Minibinder variants against the FKBP-type domain of Nitratiruptor trigger factor

A tyrosine flanked by an aspartate and a proline marked one loop of the target site, on the FKBP-type PPIase domain of trigger factor from Nitratiruptor sp. Several phenylalanines and a glycine-rich loop also contributed to the site.

Target sequence: GDLVVIDFKGTLEDGSEIEGGSAQNFELRLGSGQFIPGFEEQVEGMKKGETKTIEVTFPEDYPNKELAGKKANFEVTLHTIKEKEKI

Starting 92-residue minibinder: SELRRALRVLRNGLEALENMMRMSPRKLSKVVKYLRFFMQMAKRYISPRDLRETYRLIERGEAREAVRRMYRVFRRQYEYIRRRYERARRAQ

Co-folded model of the target and the binder:
């Protein structure tokens, strides 16, 4: 999948910010499976410059116990879509 | 403060890594993919070399060693930041 450059900011259902749950200019390869379930699917189809709030649920087996099993909202801004680089 | 925030991020990371180190091989193989997300969120505390080396371990299927390496990295960074925080607090 494509490499996208996004900002994201995560909050739990109670409105509290997730520590370490935000980033700017984060590079994500869509379809890689490296993000929590539901995240990449909701970013797919976003247009350059679009901001969207997505809802995800951290897996129950997520290594950080403070987040495991919890719902979170991520405000995502897509900056750039980069095609795969070749050599 | 920035130092206090860094300590919270690193402490949360250490707890997650400790949990991963206690997992059975089967469970670890299921969750190791989240290590990449975890490393990206904490990228500012991880040297480029450590990122590359840990990614290589994951790609080779050496999940336990990747987790152990990242644990050592986070522990080192945590102690470094903790000492700076304590010095700043005493200097007031």
């Amino acid at each position: 999948g494509d490499l996208v450059v996004i900002d994201f900011k995560g909050t739990l259902e109670d409105g509290s910010e997730i520590e370490g749950g935000s980033a700017q200019n984060f590079e994500l390869r869509l379809g890689s499976g490296q993000f929590i379930p539901g995240f990449e699917e909701q970013v797919e189809g976003m247009k350059k410059g679009e901001t969207k709030t997505i809802e995800v649920t951290f897996p129950e087996d997520y290594p950080n116990k403070e987040l495991a099993g919890k719902k979170a909202n991520f405000e995502v801004t897509l900056h750039t879509i980069k095609e795969k680089e070749k050599i | 403060s920035e130092l206090r925030r860094a300590l919270r991020v690193l402490r949360n990371g250490l707890e997650a890594l400790e949990n991963m180190m206690r997992m059975s091989p089967r469970k670890l193989s299921k969750v190791v993919k989240y290590l990449r997300f975890f490393m990206q969120m904490a990228k500012r505390y991880i040297s480029p070399r450590d990122l590359r080396e840990t990614y290589r371990l994951i790609e080779r299927g050496e999940a336990r060693e990747a987790v152990r390496r990242m644990y050592r990295v986070f522990r080192r960074q945590y102690e470094y930041i903790r000492r700076r925080y304590e010095r700043a607090r005493r200097a007031q």

All structures and effects on binding below came from computation, with nothing measured experimentally. Each variant was built on and compared with the template, the best design up to that point. The starting design had no reliably modelled position on the target.

With Tyr34Phe + Phe37Lys in the binder's second helix, predicted binding fell. The pair removed a hydroxyl and traded an aromatic ring for a charge, but neither design docked convincingly, so contacts offered no explanation.

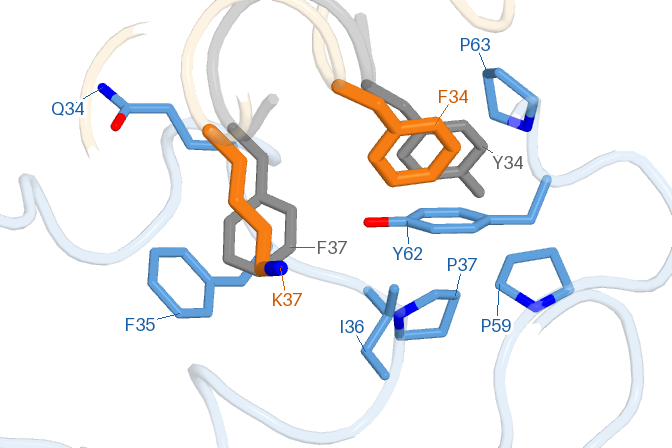
Tyr34Phe + Phe37Lys near target Phe35, Ile36 and Tyr62, with old side chains gray, new ones orange and target residues blue. Each close-up shows one of several predicted models, with close polar atoms joined by dashes; some don't hold up in repeat predictions, and the text doesn't count them.

Engineered into the template alone, Tyr34Ile loosened predicted binding. Branched isoleucine suits a helix only moderately well, but with the docking still uncertain the cause stayed open.

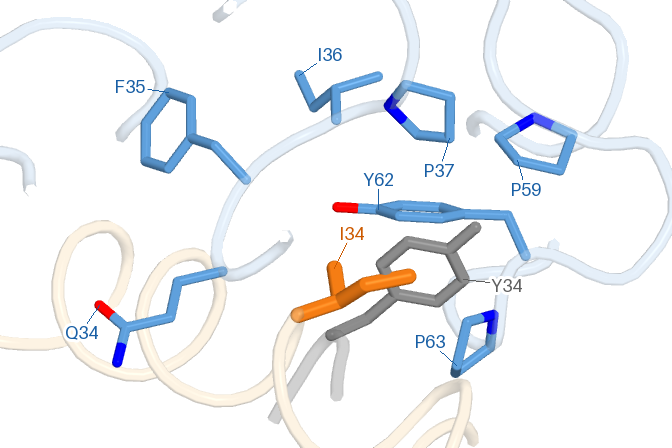
Tyr34Ile near target Ile36, Pro37 and Tyr62.

Relative to the template, Asn12Gly in the first helix gave a roughly equivalent binder in the prediction. Removing the side chain left the binder's placement unresolved.

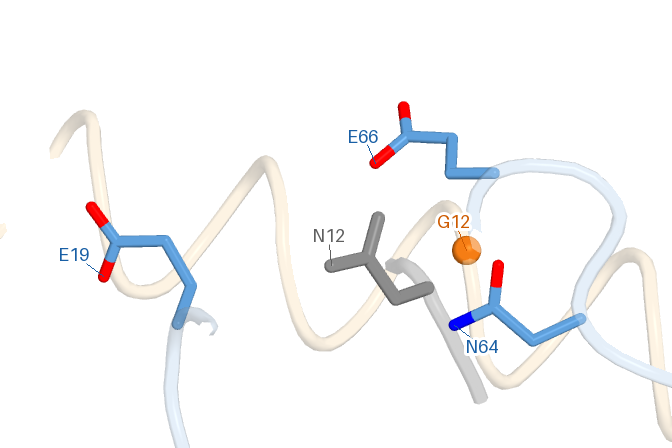
Asn12Gly near target Glu19, Asn64 and Glu66.

Met20Tyr + Tyr34Leu was examined next, and computed binding was essentially unaffected. Adding a ring to the first helix while removing one from the second again produced no dependable complex.

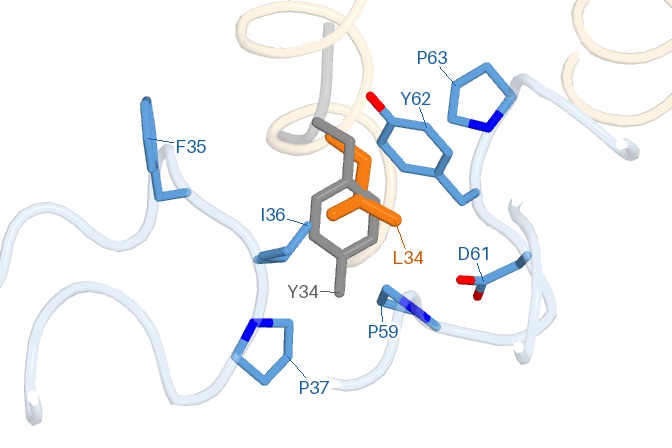
Tyr34Leu near target Pro37, Tyr62 and Pro63.

Leu35His was predicted to make the binder much tighter. A defined complex emerged, with binder His35 on the second helix resting against target Gln34. A compact polar ring may have suited that amide better than leucine did, although this contact hardly explained so large a gain. The variant became the template.

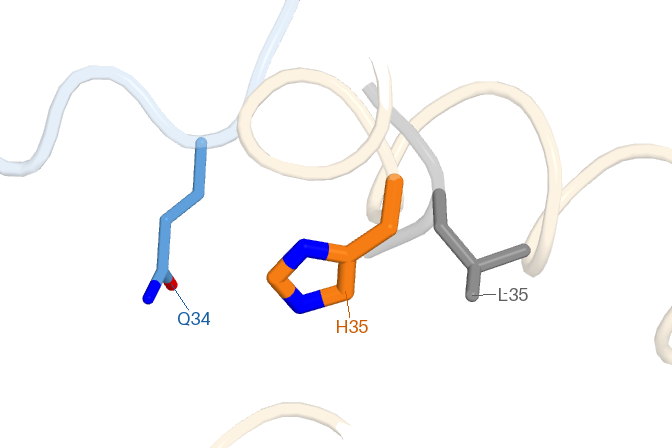
Leu35His beside target Gln34.

With Arg8Glu in place, predicted binding stayed about level. Arg8, on the binder's first helix, had formed a salt bridge with target Glu19, whereas the like-charged glutamate found no lasting partner. Binder Phe37 also lost contact with target Phe8. The salt bridge appeared dispensable, and the template was kept.

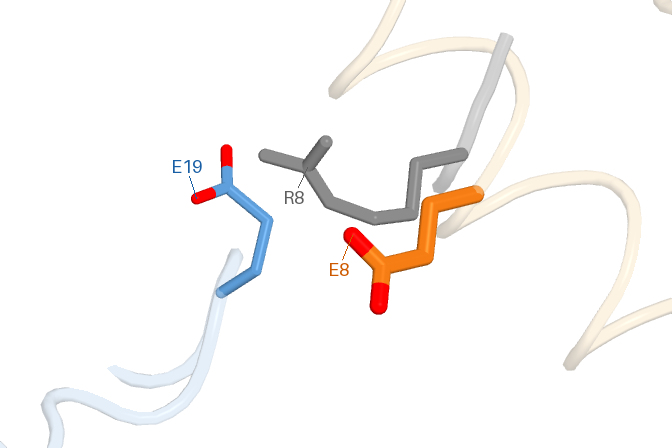
Arg8Glu beside target Glu19.

Introduced into the template, Asn12Asp + Arg36Gln weakened modelled binding. Binder Asn12 had hydrogen-bonded to target Glu66, which aspartate only grazed, possibly through charge repulsion. Binder Arg36 had reached target Phe26 and the backbone of Glu27. The shorter glutamine lost both, though it stayed against target Gln34 and Phe35 and added a hydrogen bond to Gln34. Binder Gln40 gained contact with target Phe8. Either change could have caused the decline.

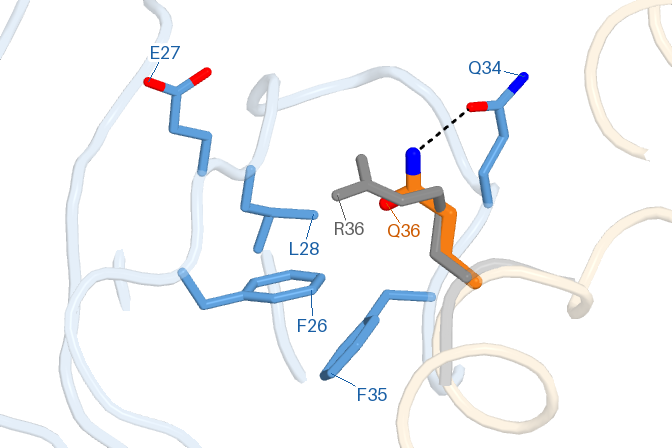
Arg36Gln near target Phe26, Glu27, Gln34 and Phe35.

Compared with the template, Asn19Ser + Lys27Arg gave a predicted binder of similar strength. Serine lost the hydrogen bond from binder Asn19 to the backbone of target Pro63, and binder Ala16 left target Asn64. On the second helix, arginine only brushed target Asp61, as lysine had. The lost contacts seemed to matter little, and neither change was kept.

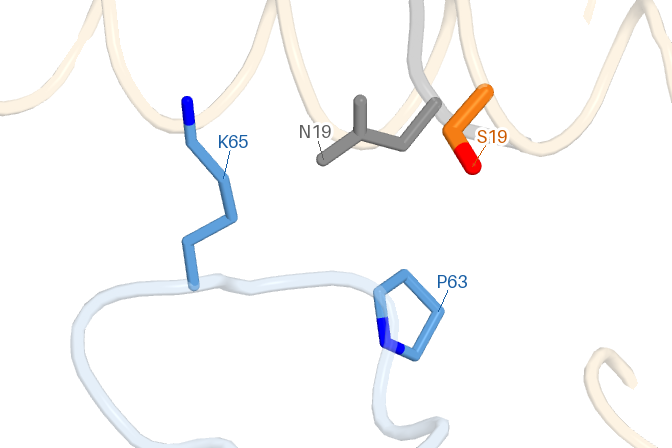
Asn19Ser near target Pro63 and Lys65.

The next variant was Val9Ile + Asn19Tyr, which enhanced predicted binding. On the binder's first helix, Ile9 lay against target Glu19 as valine had, while Tyr19 replaced the backbone hydrogen bond with packing against target Pro63. Binder Phe38 gained a backbone hydrogen bond to target Tyr62, and binder Ala16 left target Asn64. Aromatic rings pair well with proline, a plausible source of the gain, but the changes were not separated. Both entered the template.

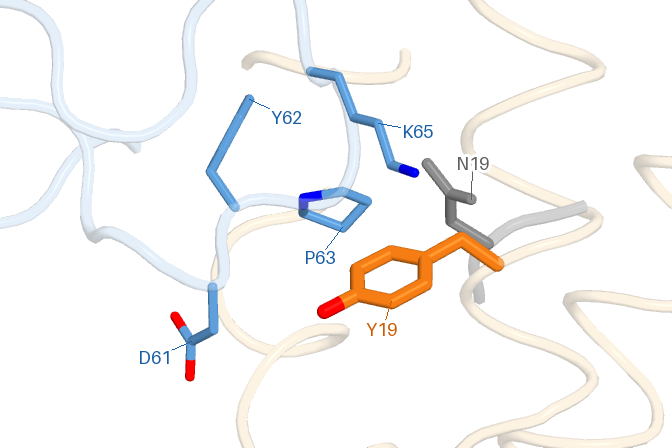
Asn19Tyr near target Tyr62, Pro63 and Lys65.

Met41Pro was expected to make the binder far looser. Binder Met41 had touched target Gly20 and Leu67, and proline reached only Gly20. Proline lacks the backbone NH that a helix needs, so it probably distorted the second helix. New contacts, a salt bridge from binder Arg5 to target Glu19 and packing of binder Phe38 on target Pro63, did not compensate.

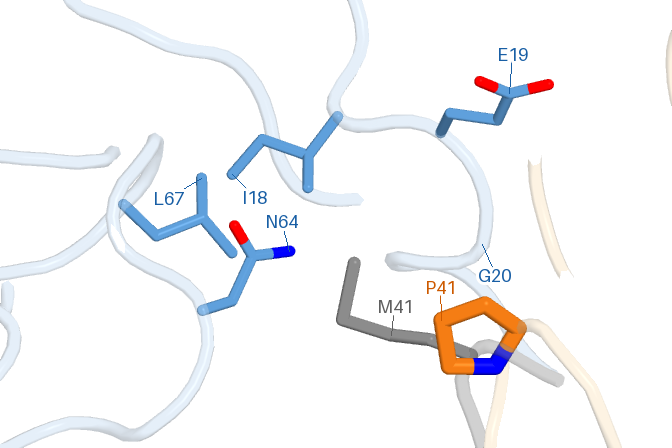
Met41Pro near target Gly20 and Leu67.

With Ala16Ile in place, computed binding fell sharply. Ala16, on the binder's first helix, had sat against target Pro63. Isoleucine touched target Asn64 as well, while binder Phe38 lost its hydrogen bond to target Tyr62. The branched side chain was probably too bulky for this close approach to the loop.

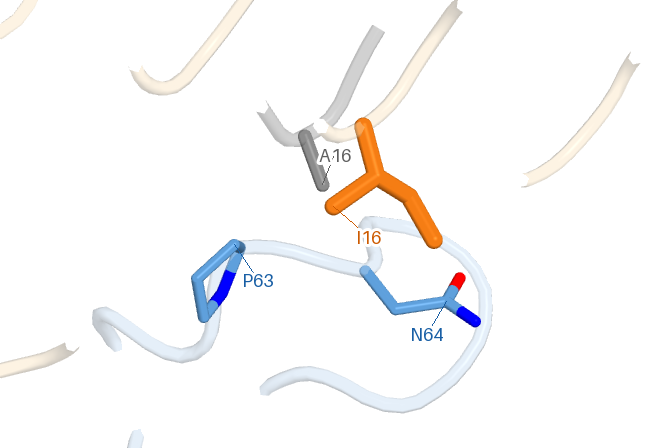
Ala16Ile beside target Pro63 and Asn64.

Engineered into the template, Phe37Leu loosened predicted binding. Binder Phe37 had occupied a hydrophobic pocket formed by target Phe8, Gly21, Phe35, Ile36, Phe58 and Phe74. Leucine no longer reached Gly21 or Phe74, suggesting that it underfilled this aromatic space. Binder Phe38 and Met41 also lost their contacts with target Tyr62 and Leu67, respectively.

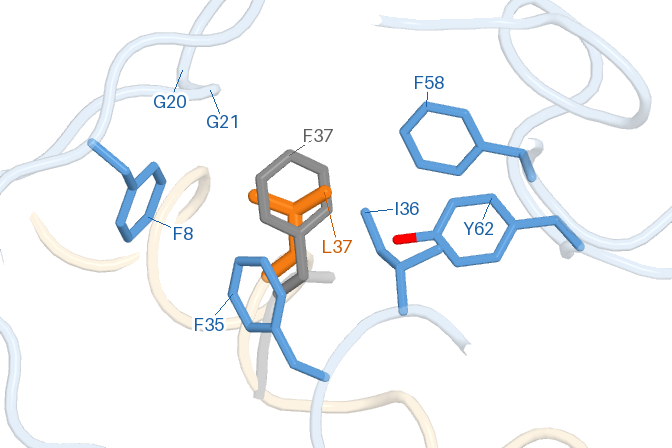
Phe37Leu among target Phe8, Gly21, Phe35, Ile36 and Phe58.

Relative to the template, His35Tyr gave a much poorer binder in the model. Tyrosine lost histidine's contact with target Gln34, and neighboring binder Arg36 lost its backbone hydrogen bond to Gln34 and its packing on target Phe26 and Phe35. Binder Tyr34 now met target Phe35 and Ile36, and binder Phe37 met target Tyr62. The larger ring seemed to have shifted the second helix unfavorably.

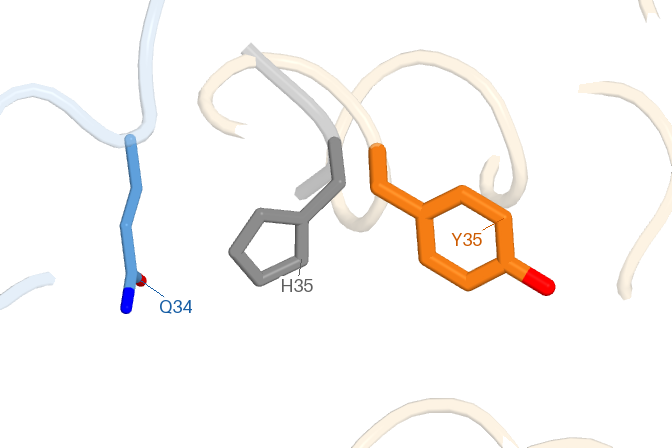
His35Tyr beside target Gln34.

Asn12His + Phe37Leu was then examined, and it diminished predicted binding. Binder His12 packed against target Glu66, which asparagine only skimmed in this template. Binder Leu37 again fell short of target Gly21 and Phe74, with the same losses at binder Phe38 and Met41. Phe37Leu had been harmful alone, and the histidine did not rescue it.

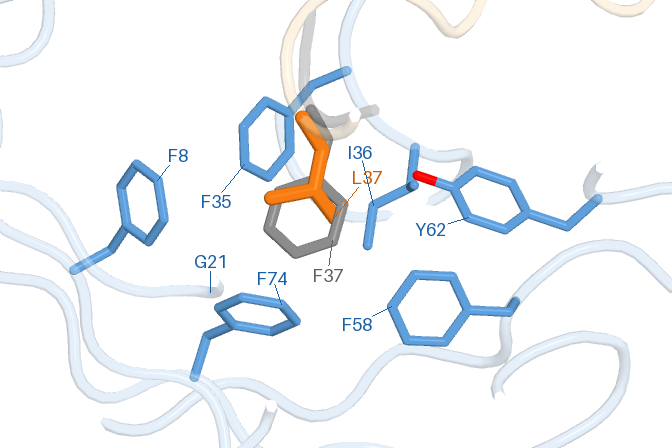
Phe37Leu among target Gly21, Phe35, Phe58 and Phe74.

Lys33Arg was predicted to leave the binder neither tighter nor looser. Both side chains, on the second helix, made only glancing contact with target Gly33, Gln34 and Phe35. The hydrogen bond from binder Phe38 to target Tyr62 vanished here too, so its loss alone probably did not explain the earlier declines. The template stayed unchanged.

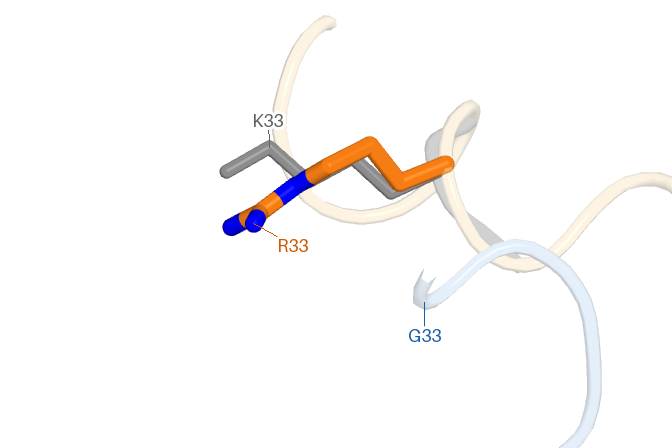
Lys33Arg beside target Gly33.

With Gln40His in place, predicted binding rose. Gln40, on the binder's second helix, had hydrogen-bonded to the backbone of target Ser22 and packed against target Ala23 and Phe26. Histidine kept all of this and also reached target Phe8, presumably because it could offer both a polar nitrogen and a flat ring. The change was carried forward.

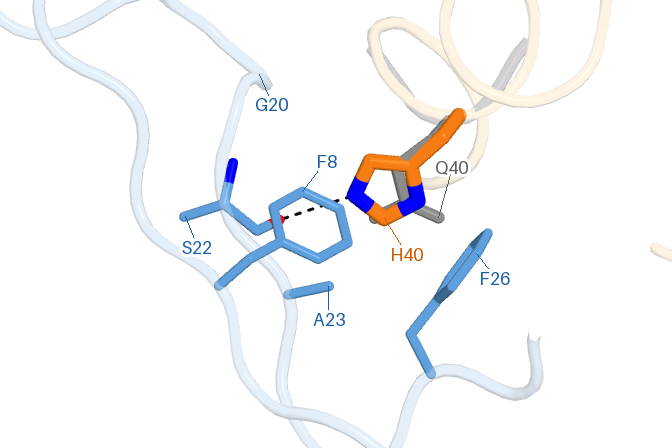
Gln40His near target Phe8, Ser22, Ala23 and Phe26.

Added to the template, Lys27His + Met41Leu tightened modelled binding. Binder Lys27 had lacked a stable partner, whereas histidine packed against target Asp61 and hydrogen-bonded to it. Binder Leu41, a good helix former, stayed on target Gly20 but lost methionine's reach to Leu67. Binder Tyr34 and His40 also left target Pro59 and Ala23, respectively. The Asp61 bond was a plausible contributor, though neither change was tested alone. Both were adopted.

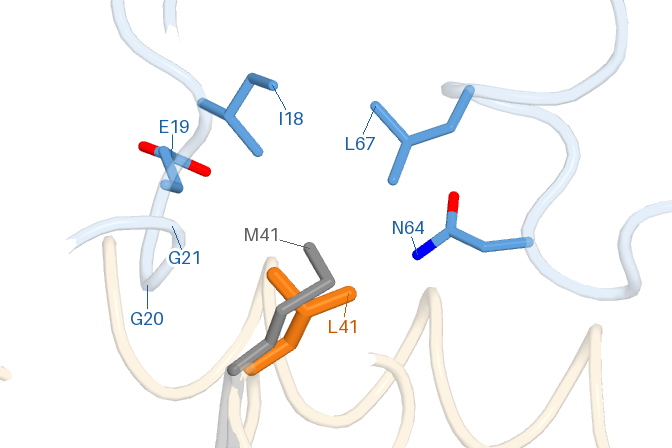
Met41Leu near target Gly20 and Leu67.

Relative to the template, His35Ser + Leu41Tyr gave a far poorer predicted binder. Binder Ser35 scarcely reached target Gln34, while binder Tyr41 extended beyond target Gly20 to Glu19. Binder Tyr34 and His40 regained target Pro59 and Ala23. Weaker packing at Gln34, crowding of the glycine-rich loop, or both could have been responsible.

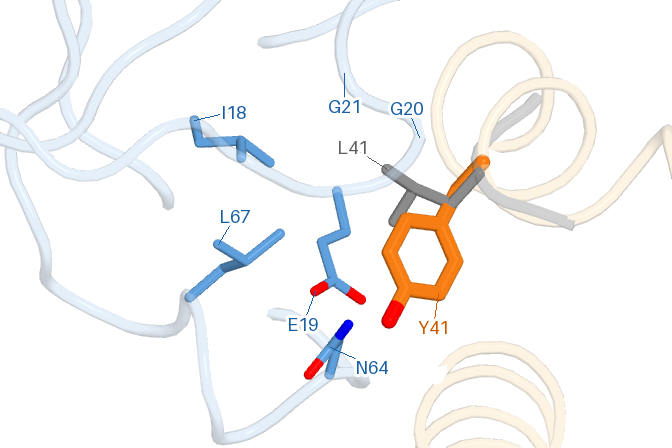
Leu41Tyr near target Glu19, Gly20 and Leu67.

The best design overall carried Val9Ile + Asn19Tyr + Lys27His + Leu35His + Gln40His + Met41Leu. It had a confidently modelled interface and was predicted to bind far better than the starting design.

Final sequence: SELRRALRILRNGLEALEYMMRMSPRHLSKVVKYHRFFMHLAKRYISPRDLRETYRLIERGEAREAVRRMYRVFRRQYEYIRRRYERARRAQ

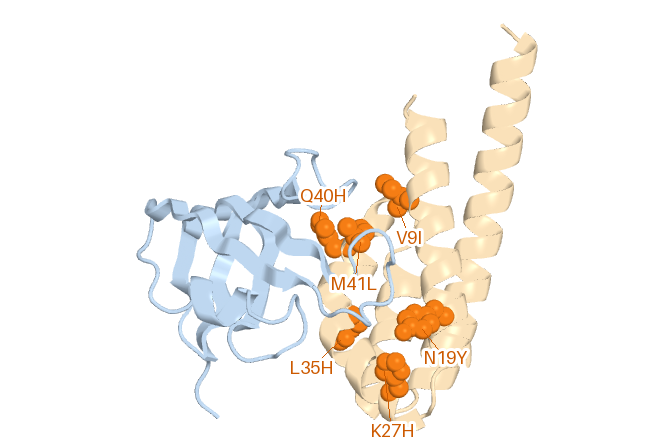
The final complex, with the target pale blue, the binder pale orange and side chains that differ from the start as orange spheres.

The predictions favored a second helix that placed phenylalanine at binder position 37 in the target's aromatic pocket and histidine at position 35 against target Gln34. Histidine at binder position 40 combined packing on target Phe8 and Phe26 with a hydrogen bond to the Ser22 backbone. With less direct evidence, they also favored a long arginine at binder position 36 reaching target Phe26 and Glu27, and a helix-friendly leucine at position 41 against target Gly20.

At the target's Asp61 to Pro63 loop, the models preferred a small alanine at binder position 16. Tyrosine at binder position 19 and a hydrogen-bonding histidine at position 27 also belonged to the favored set, though each arrived with a second change. Binder positions 8 and 33 tolerated the changes tried. The predictions argued against branched bulk at binder position 16, tyrosine at 35, a smaller side chain at 37 and proline at 41, and against pairing serine at 35 with tyrosine at 41.